# Fitting a minibinder to an acyl-CoA thioesterase

The starting design is a 92-residue minibinder that lays its first helix across strands and loops of its target, a bacterial acyl-CoA thioesterase of the YbgC/FadM family. Every structure and binding effect described here is predicted by computation, and none has been measured.

Target sequence: MHVYAVRIYYEDTDHSGVVYHANYLKYFERAREHLLGPDELVRLLKDQGVGFVVYKASLTFRAGATFGDVVEIRTDPRLVSDYRVAFTQNAHRQSDGELLVEGELDLVCVDANKQLVKLPASVTGQL

Starting binder: SEEELEIKQMKYVVQLKAKTLDYYPDSIVLVDVNEKGELEIEISVDKGKVKLRGIIDKEFELVKKEKIRVSSLEIAKKLIEIVKEVGEELKQ

Folding the sequences together gives this model.
Amino acid sequence: MHVYAVRIYYEDTDHSGVVYHANYLKYFERAREHLLGPDELVRLLKDQGVGFVVYKASLTFRAGATFGDVVEIRTDPRLVSDYRVAFTQNAHRQSDGELLVEGELDLVCVDANKQLVKLPASVTGQL
Amino acid sequence: SEEELEIKQMKYVVQLKAKTLDYYPDSIVLVDVNEKGELEIEISVDKGKVKLRGIIDKEFELVKKEKIRVSSLEIAKKLIEIVKEVGEELKQ
């Protein structure tokens, strides 16, 4: 399990005073990049033209985070096939441990022409 | 085979997201696979100004369209066009 912390600012919240739910997709993406290694992701793009794309995502919103909260994104990857890696990503408030958002995400890889390719060996080797 | 279908579904989702984001960079495209092996898609533009929901079958055809919120008919028509265009491209 990998942990990535996000501090919540006013810009992250909407009119209701809680984090706009779509922002969790951005937090989850940053957490995945941290887990896989930002330098490795840059290398894959430069050397092979390969990048990750979300194939499928299911998010359940249990509670809201507010201005000043620190949200921990807890990420567990699982290799599903030669083409697909799954991530369980859950958001917890750091102060009280409350579960805020549950996520199950499937990611795939594309080349520079947006064509589906197999997962790179450097990625499957980490998992 | 089941593996061949899954790969085609992944190709569909990738192409749909790329084409939709090129045209509507503020869009959100969500896709799931139901119990029948169909792609359930939802495309939102401008935070709910247009919300299109649909189902793509194993032949990659739009078999069900459910519009939940539409404030711009032209955007909704374009989104449906994109969905169908991707399906046609994968049949080739």

The binder's Met10 sits at the centre, touching target Tyr55, Tyr83, Arg84, Val108 and Leu116. Along the same helix, Ile7 meets target Tyr83, Lys11 lies against target Leu116, and Val13, Val14 and Ala18 rest on target Tyr55, Val110 and Lys114, respectively. Salt bridges join binder Glu6 to target Arg84, and Asp32, on the binder's first strand, to target Lys56.

Each candidate makes one or more replacements in the incumbent, the best binder so far, and is compared with it.

## The first helix and first strand

The first candidate combines I7Y, V13F, V14M and A18D, at positions that touch target Tyr83, Tyr55, Val110 and Lys114. Does it clear the bar set by the incumbent? No, it is predicted to fall far short, and it has no reliable placement on the target. Enlarging four side chains on one helix face may crowd the interface, though none can be blamed individually.

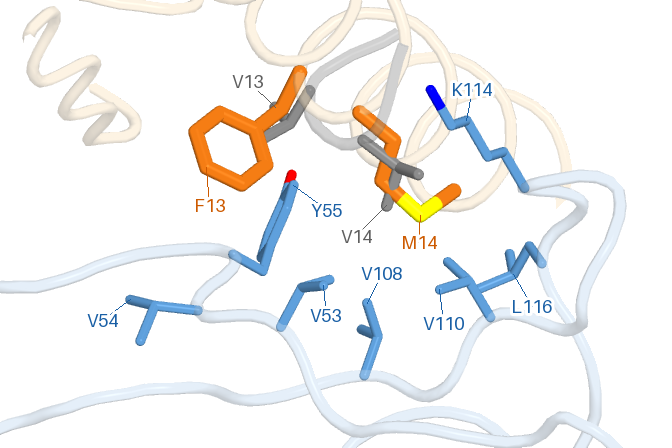
V14M and V13F are shown near target Tyr55, Val108 and Val110, with old side chains in gray, new ones in orange and target residues in blue. Dashes in these pictures mark polar contacts in a single prediction; a bond that most other predictions lack is treated as absent in the text.

E6W puts tryptophan in place of the glutamate paired with target Arg84. True or false: this strengthens binding? False; predicted binding gets much weaker. The binder's position becomes uncertain, plausibly because a bulky, neutral ring cannot supply the negative charge that complemented the arginine.

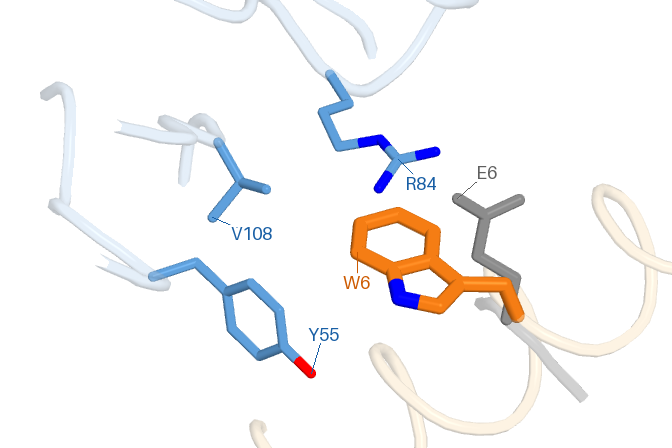
E6W is shown with target Tyr55, Arg84 and Val108.

Next come V14T, Q15S, A18Q and V33W. Binder Val14 and Ala18 rest on target Val110 and Lys114, while Gln15 grazes target Gln115 and Val33 brushes target Tyr55 and Lys56. Does the set sacrifice binding strength? Yes, a great deal in the prediction, and no convincing complex emerges. A hydroxyl in a greasy contact or a large ring on the strand could be responsible, but the effects cannot be separated.

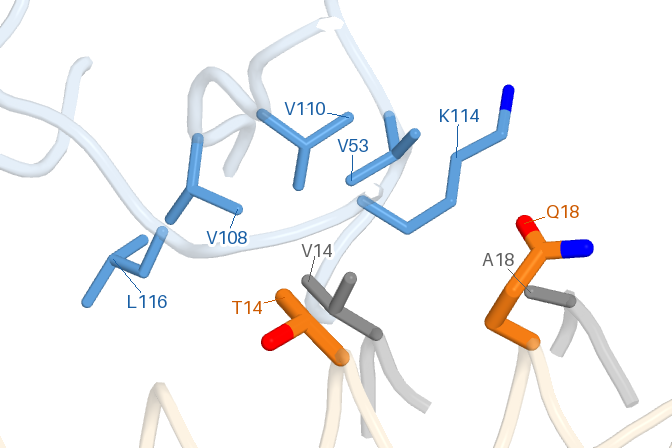
V14T and A18Q are shown with target Val110, Lys114 and Leu116.

Another candidate carries I7L, Q15N, I28V and D32M. Binder Ile7 leans on target Tyr83, Gln15 and Ile28 lightly touch target Gln115 and Ala22, and Asp32 pairs with target Lys56. Would I regret ordering it? Probably; binding is expected to be far worse, and the docking is unresolved. Three replacements are conservative, which makes the lost charge at position 32 a suspect, although small changes of shape can matter too.

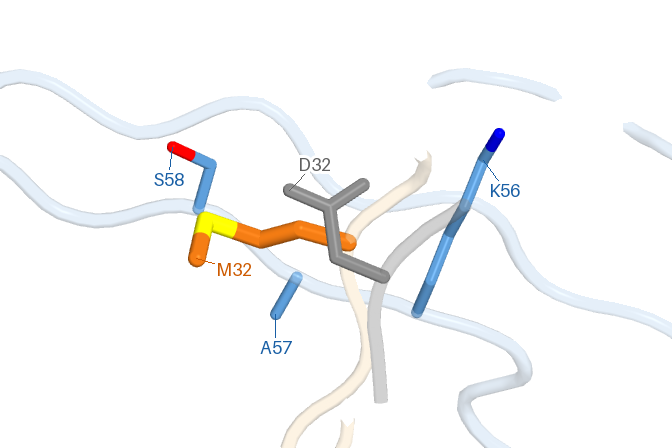
D32M is shown beside target Lys56, Ala57 and Ser58.

E6R, V13L, Q15F and V33I alter the partner of target Arg84, a valine resting on target Tyr55, and two residues that skim target Gln115, Tyr55 and Lys56. Is this candidate at least as good as the incumbent? No, its computed binding is far poorer, with no dependable arrangement of the two chains. Facing one arginine with another may create repulsion, though the other three replacements could contribute.

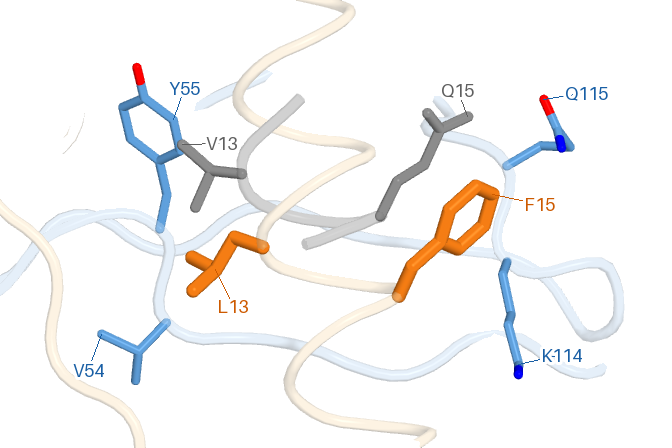
V13L and Q15F are shown with target Tyr55, Lys114 and Gln115.

## Opposite target Val110 and Gln115

V14Q alone exchanges the valine against target Val110 for glutamine. Is it true that binding improves? No, modelled binding weakens. Gln14 still lies against target Val110, and binder Val31 gains a contact with target Lys56. The likely cost is chemical, since a flexible polar amide suits this hydrophobic patch less well than a compact valine.

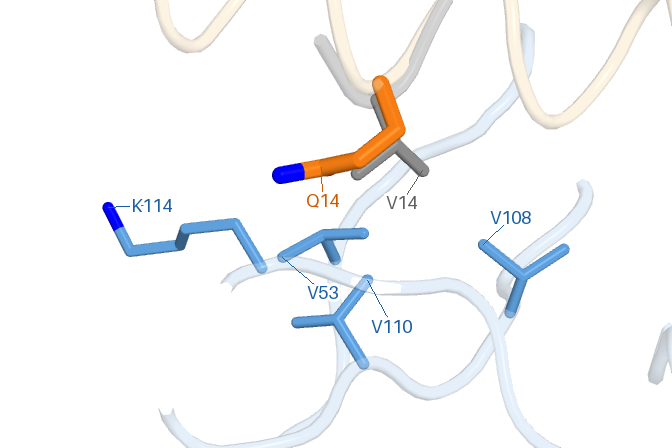
V14Q is shown among target Val53, Val108, Val110 and Lys114.

Q15N shortens the side chain that just reaches target Gln115. Does that give up any strength? Yes, the predicted loss is large, and the binder can no longer be placed with confidence. So faint a contact hardly explains this. Asparagine is less favorable in helices than glutamine, so the helix itself may suffer.

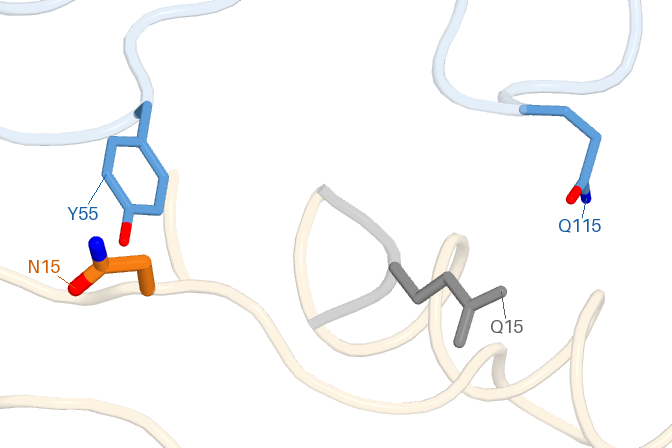
Q15N is shown near target Tyr55 and Gln115, with the variant laid onto the earlier design's pose.

## The second helix and the rim of the interface

K77E reverses a charge on the binder's second helix, where Lys77 has no lasting contact with the target. Would ordering it be cause for regret? No, it improves predicted binding and becomes the incumbent. Glu77 also stays clear of the target, while binder Val31 picks up a contact with target Lys56. That contact appeared with V14Q too, so it is an incomplete explanation. A shift in the binder's charge balance may help.

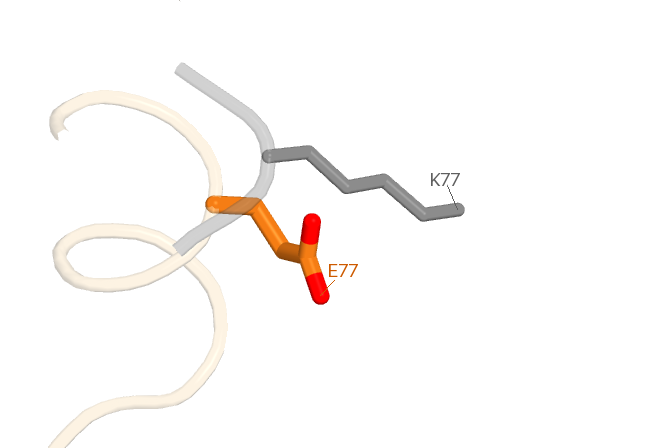
K77E is shown with no target residue close enough to draw.

With Glu77 carried forward, the next candidate adds E6H, V13S, I28V and D32S. Binder Glu6 pairs with target Arg84 and Val13 sits on target Tyr55. Ile28 skims target Ala22 and Leu25, and Asp32 now only brushes target Lys56 and Ser58. Does it meet the new bar? No, it is predicted to miss widely, with no settled binding mode. Removing two acids and trimming two hydrophobic side chains probably weakens several contacts at once.

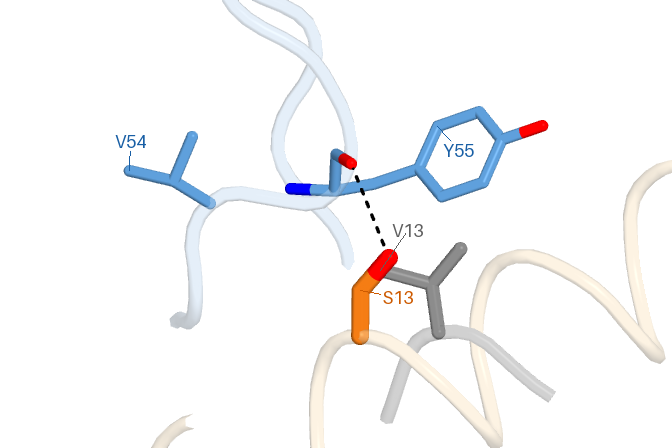
V13S is shown next to target Val54 and Tyr55.

Q9N, L21K, K58E and L90V change a glutamine that grazes target Tyr55 and three residues with no consistent target contact. True or false: together they tighten binding? False; computed binding is much weaker, and the complex is poorly defined. The contacts offer little explanation, although asparagine and valine both favor helices less than the residues they replace.

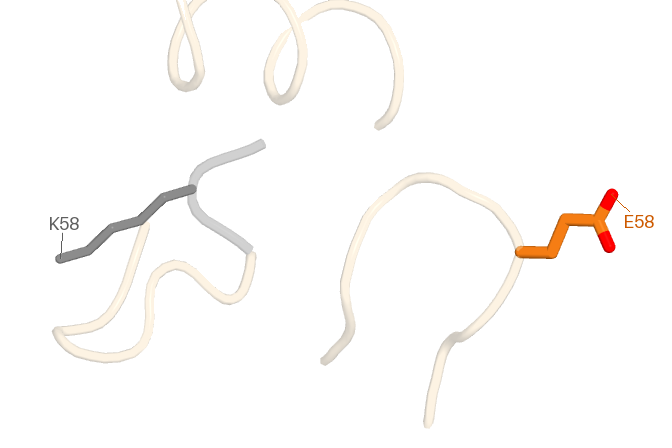
K58E is shown with the variant laid onto the earlier design's pose and no target residue near enough to draw.

## Around target Tyr55 and Lys56, and the binder surface beyond

Q9K puts lysine where glutamine lightly touches target Tyr55. Does it cost binding strength? Yes, the model predicts a steep drop. Lys9 still only grazes the tyrosine, and binder Val31 loses its contact with target Lys56. In this setting the added positive charge may shift how the binder sits without adding useful packing.

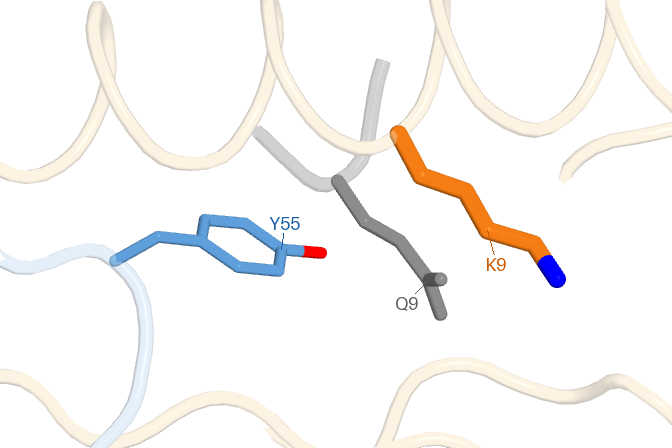
Q9K is shown beside target Tyr55.

Now Q9K comes with Y24F, D32F and E59D. Binder Gln9 skims target Tyr55, Asp32 skims target Lys56 and Ser58, and the loop residues Tyr24 and Glu59 have no regular partner on the target. Is this an order I'd regret? Probably; expected binding is far worse. Lys9 does settle against target Tyr55, and binder Glu6 gains a hydrogen bond to that tyrosine, but Phe32 makes only glancing contact with target Ala57. A poorly buried ring may offset those gains, though this candidate does not isolate it.

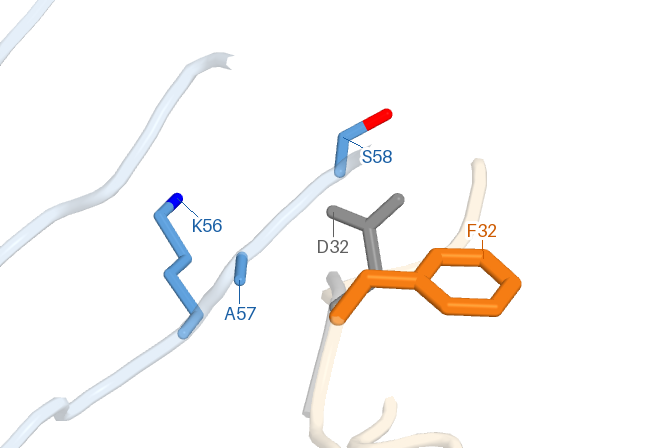
D32F is shown with target Lys56, Ala57 and Ser58.

D22E lengthens an acidic side chain on the first helix that has no stable target contact. Does the candidate at least equal the incumbent? No, it falls far below in the prediction, and its position on the target is uncertain. The charge is unchanged, and the contacts do not explain the result.

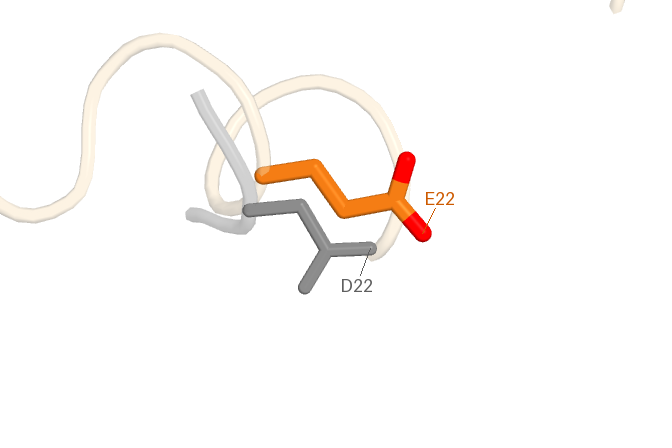
D22E is shown with no target residue within drawing distance.

Q9I places a branched hydrophobic residue where glutamine brushes target Tyr55. True or false: binding gets stronger? False; it is modelled as much weaker, with no trustworthy docking. Extra hydrophobicity near the tyrosine seems insufficient, and branching close to the backbone may fit this helix position poorly.

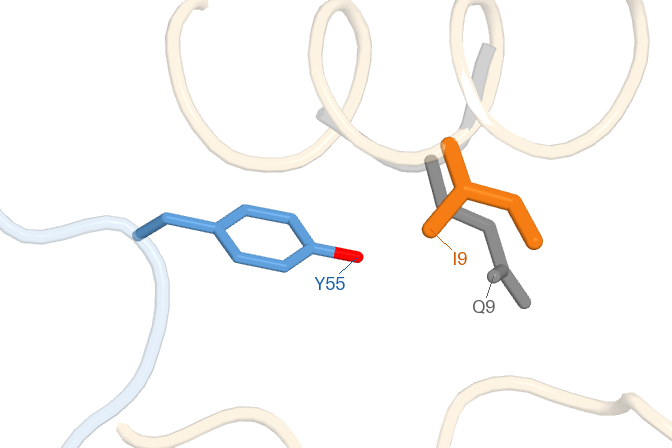
Q9I is shown next to target Tyr55.

E61N removes a negative charge from a binder loop position that keeps no contact with the target. Is strength sacrificed? No, predicted strength improves, and Asn61 joins Glu77 in the new incumbent. The asparagine finds no steady target partner either, so any benefit is presumably indirect, perhaps through the shape of the loop.

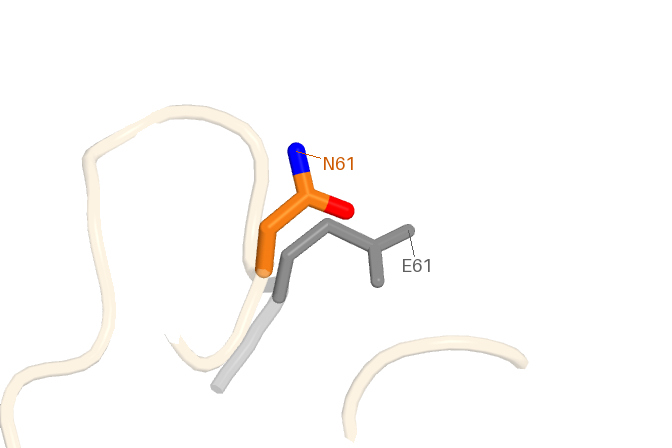
E61N is shown with no target residue near enough to include.

On that background come Q9K, D22E, Y24F and L73E. Binder Gln9 just reaches target Tyr55, while Asp22, Tyr24 and Leu73 make no persistent target contact. Would I be sorry to order this one? No, computed binding improves, and all four replacements enter the incumbent.

Lys9 now rests against target Tyr55, a reasonable pairing because lysine's long chain can lie along an aromatic ring. The other three still lack steady contacts. Yet Q9K and D22E each fared badly alone, and the same packing appeared in a losing candidate. The gain seems to depend on the combination or the Asn61 background, so no single replacement earns the credit.

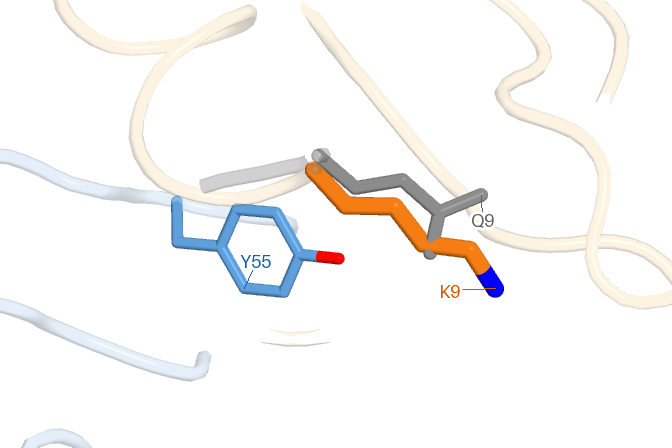
Q9K is shown with target Tyr55.

D32F by itself replaces the aspartate that now lightly touches target Lys56, Ala57 and Ser58. Does it clear the incumbent's bar? No, predicted binding falls far short. Phe32 only grazes target Ala57, so the ring apparently finds no pocket to compensate for removing an acid beside the target's lysine and serine.

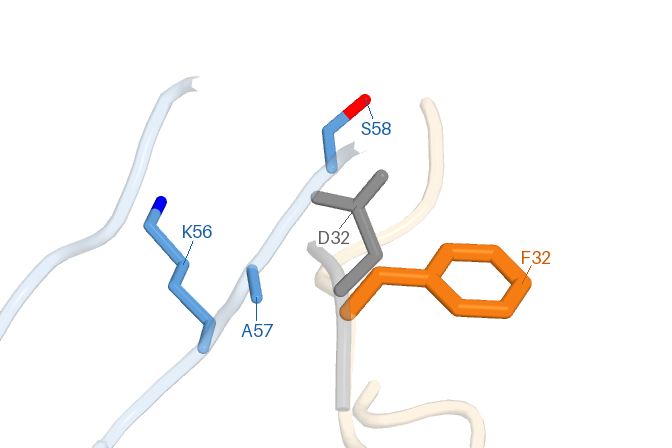
D32F is shown alongside target Lys56, Ala57 and Ser58.

## The whole interface

The best design overall carries Q9K, D22E, Y24F, E61N, L73E and K77E. It is predicted to bind far better than the starting design, and its interface is modelled with confidence.

Final binder: SEEELEIKKMKYVVQLKAKTLEYFPDSIVLVDVNEKGELEIEISVDKGKVKLRGIIDKEFNLVKKEKIRVSSEEIAEKLIEIVKEVGEELKQ

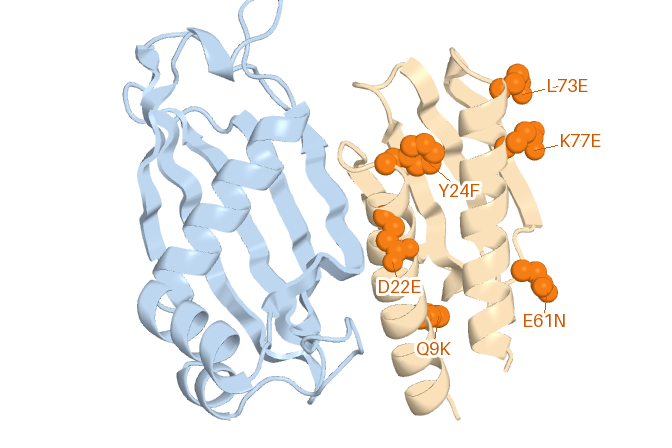
The final complex is shown with the target in pale blue, the binder in pale orange and the side chains that differ from the start as orange spheres.

The predictions favor a helix centred on binder Met10, whose flexible hydrophobic side chain lies among target Tyr55, Tyr83, Arg84, Val108 and Leu116. Compact nonpolar residues surround it, with binder Ile7, Val13, Val14 and Ala18 on target Tyr83, Tyr55, Val110 and Lys114. Long lysines complete the face: binder Lys9 and Lys11 rest on target Tyr55 and Leu116, and Lys17 hydrogen bonds to the backbone of target Val54.

The binder's first strand adds a second grip. Its hydrophobic Leu30 and Val33 meet target Leu25 and Lys56, and Val31 forms a backbone hydrogen bond with target Ala57. Binder positions 10, 11, 17, 30 and 31 were never varied, so their roles rest on the modelled structure alone.

The predictions also favor keeping the binder's acidic Glu6 and Asp32, even though their starting salt bridges are not among the final design's main contacts. They disfavor the aromatic replacements tried at those two positions, a polar amide at 14, asparagine at 15 and isoleucine at 9, where even lysine is favored only alongside other changes. Against this target, they reward preserving the central packing and adjusting residues outside it, with each replacement judged in the sequence that will carry it.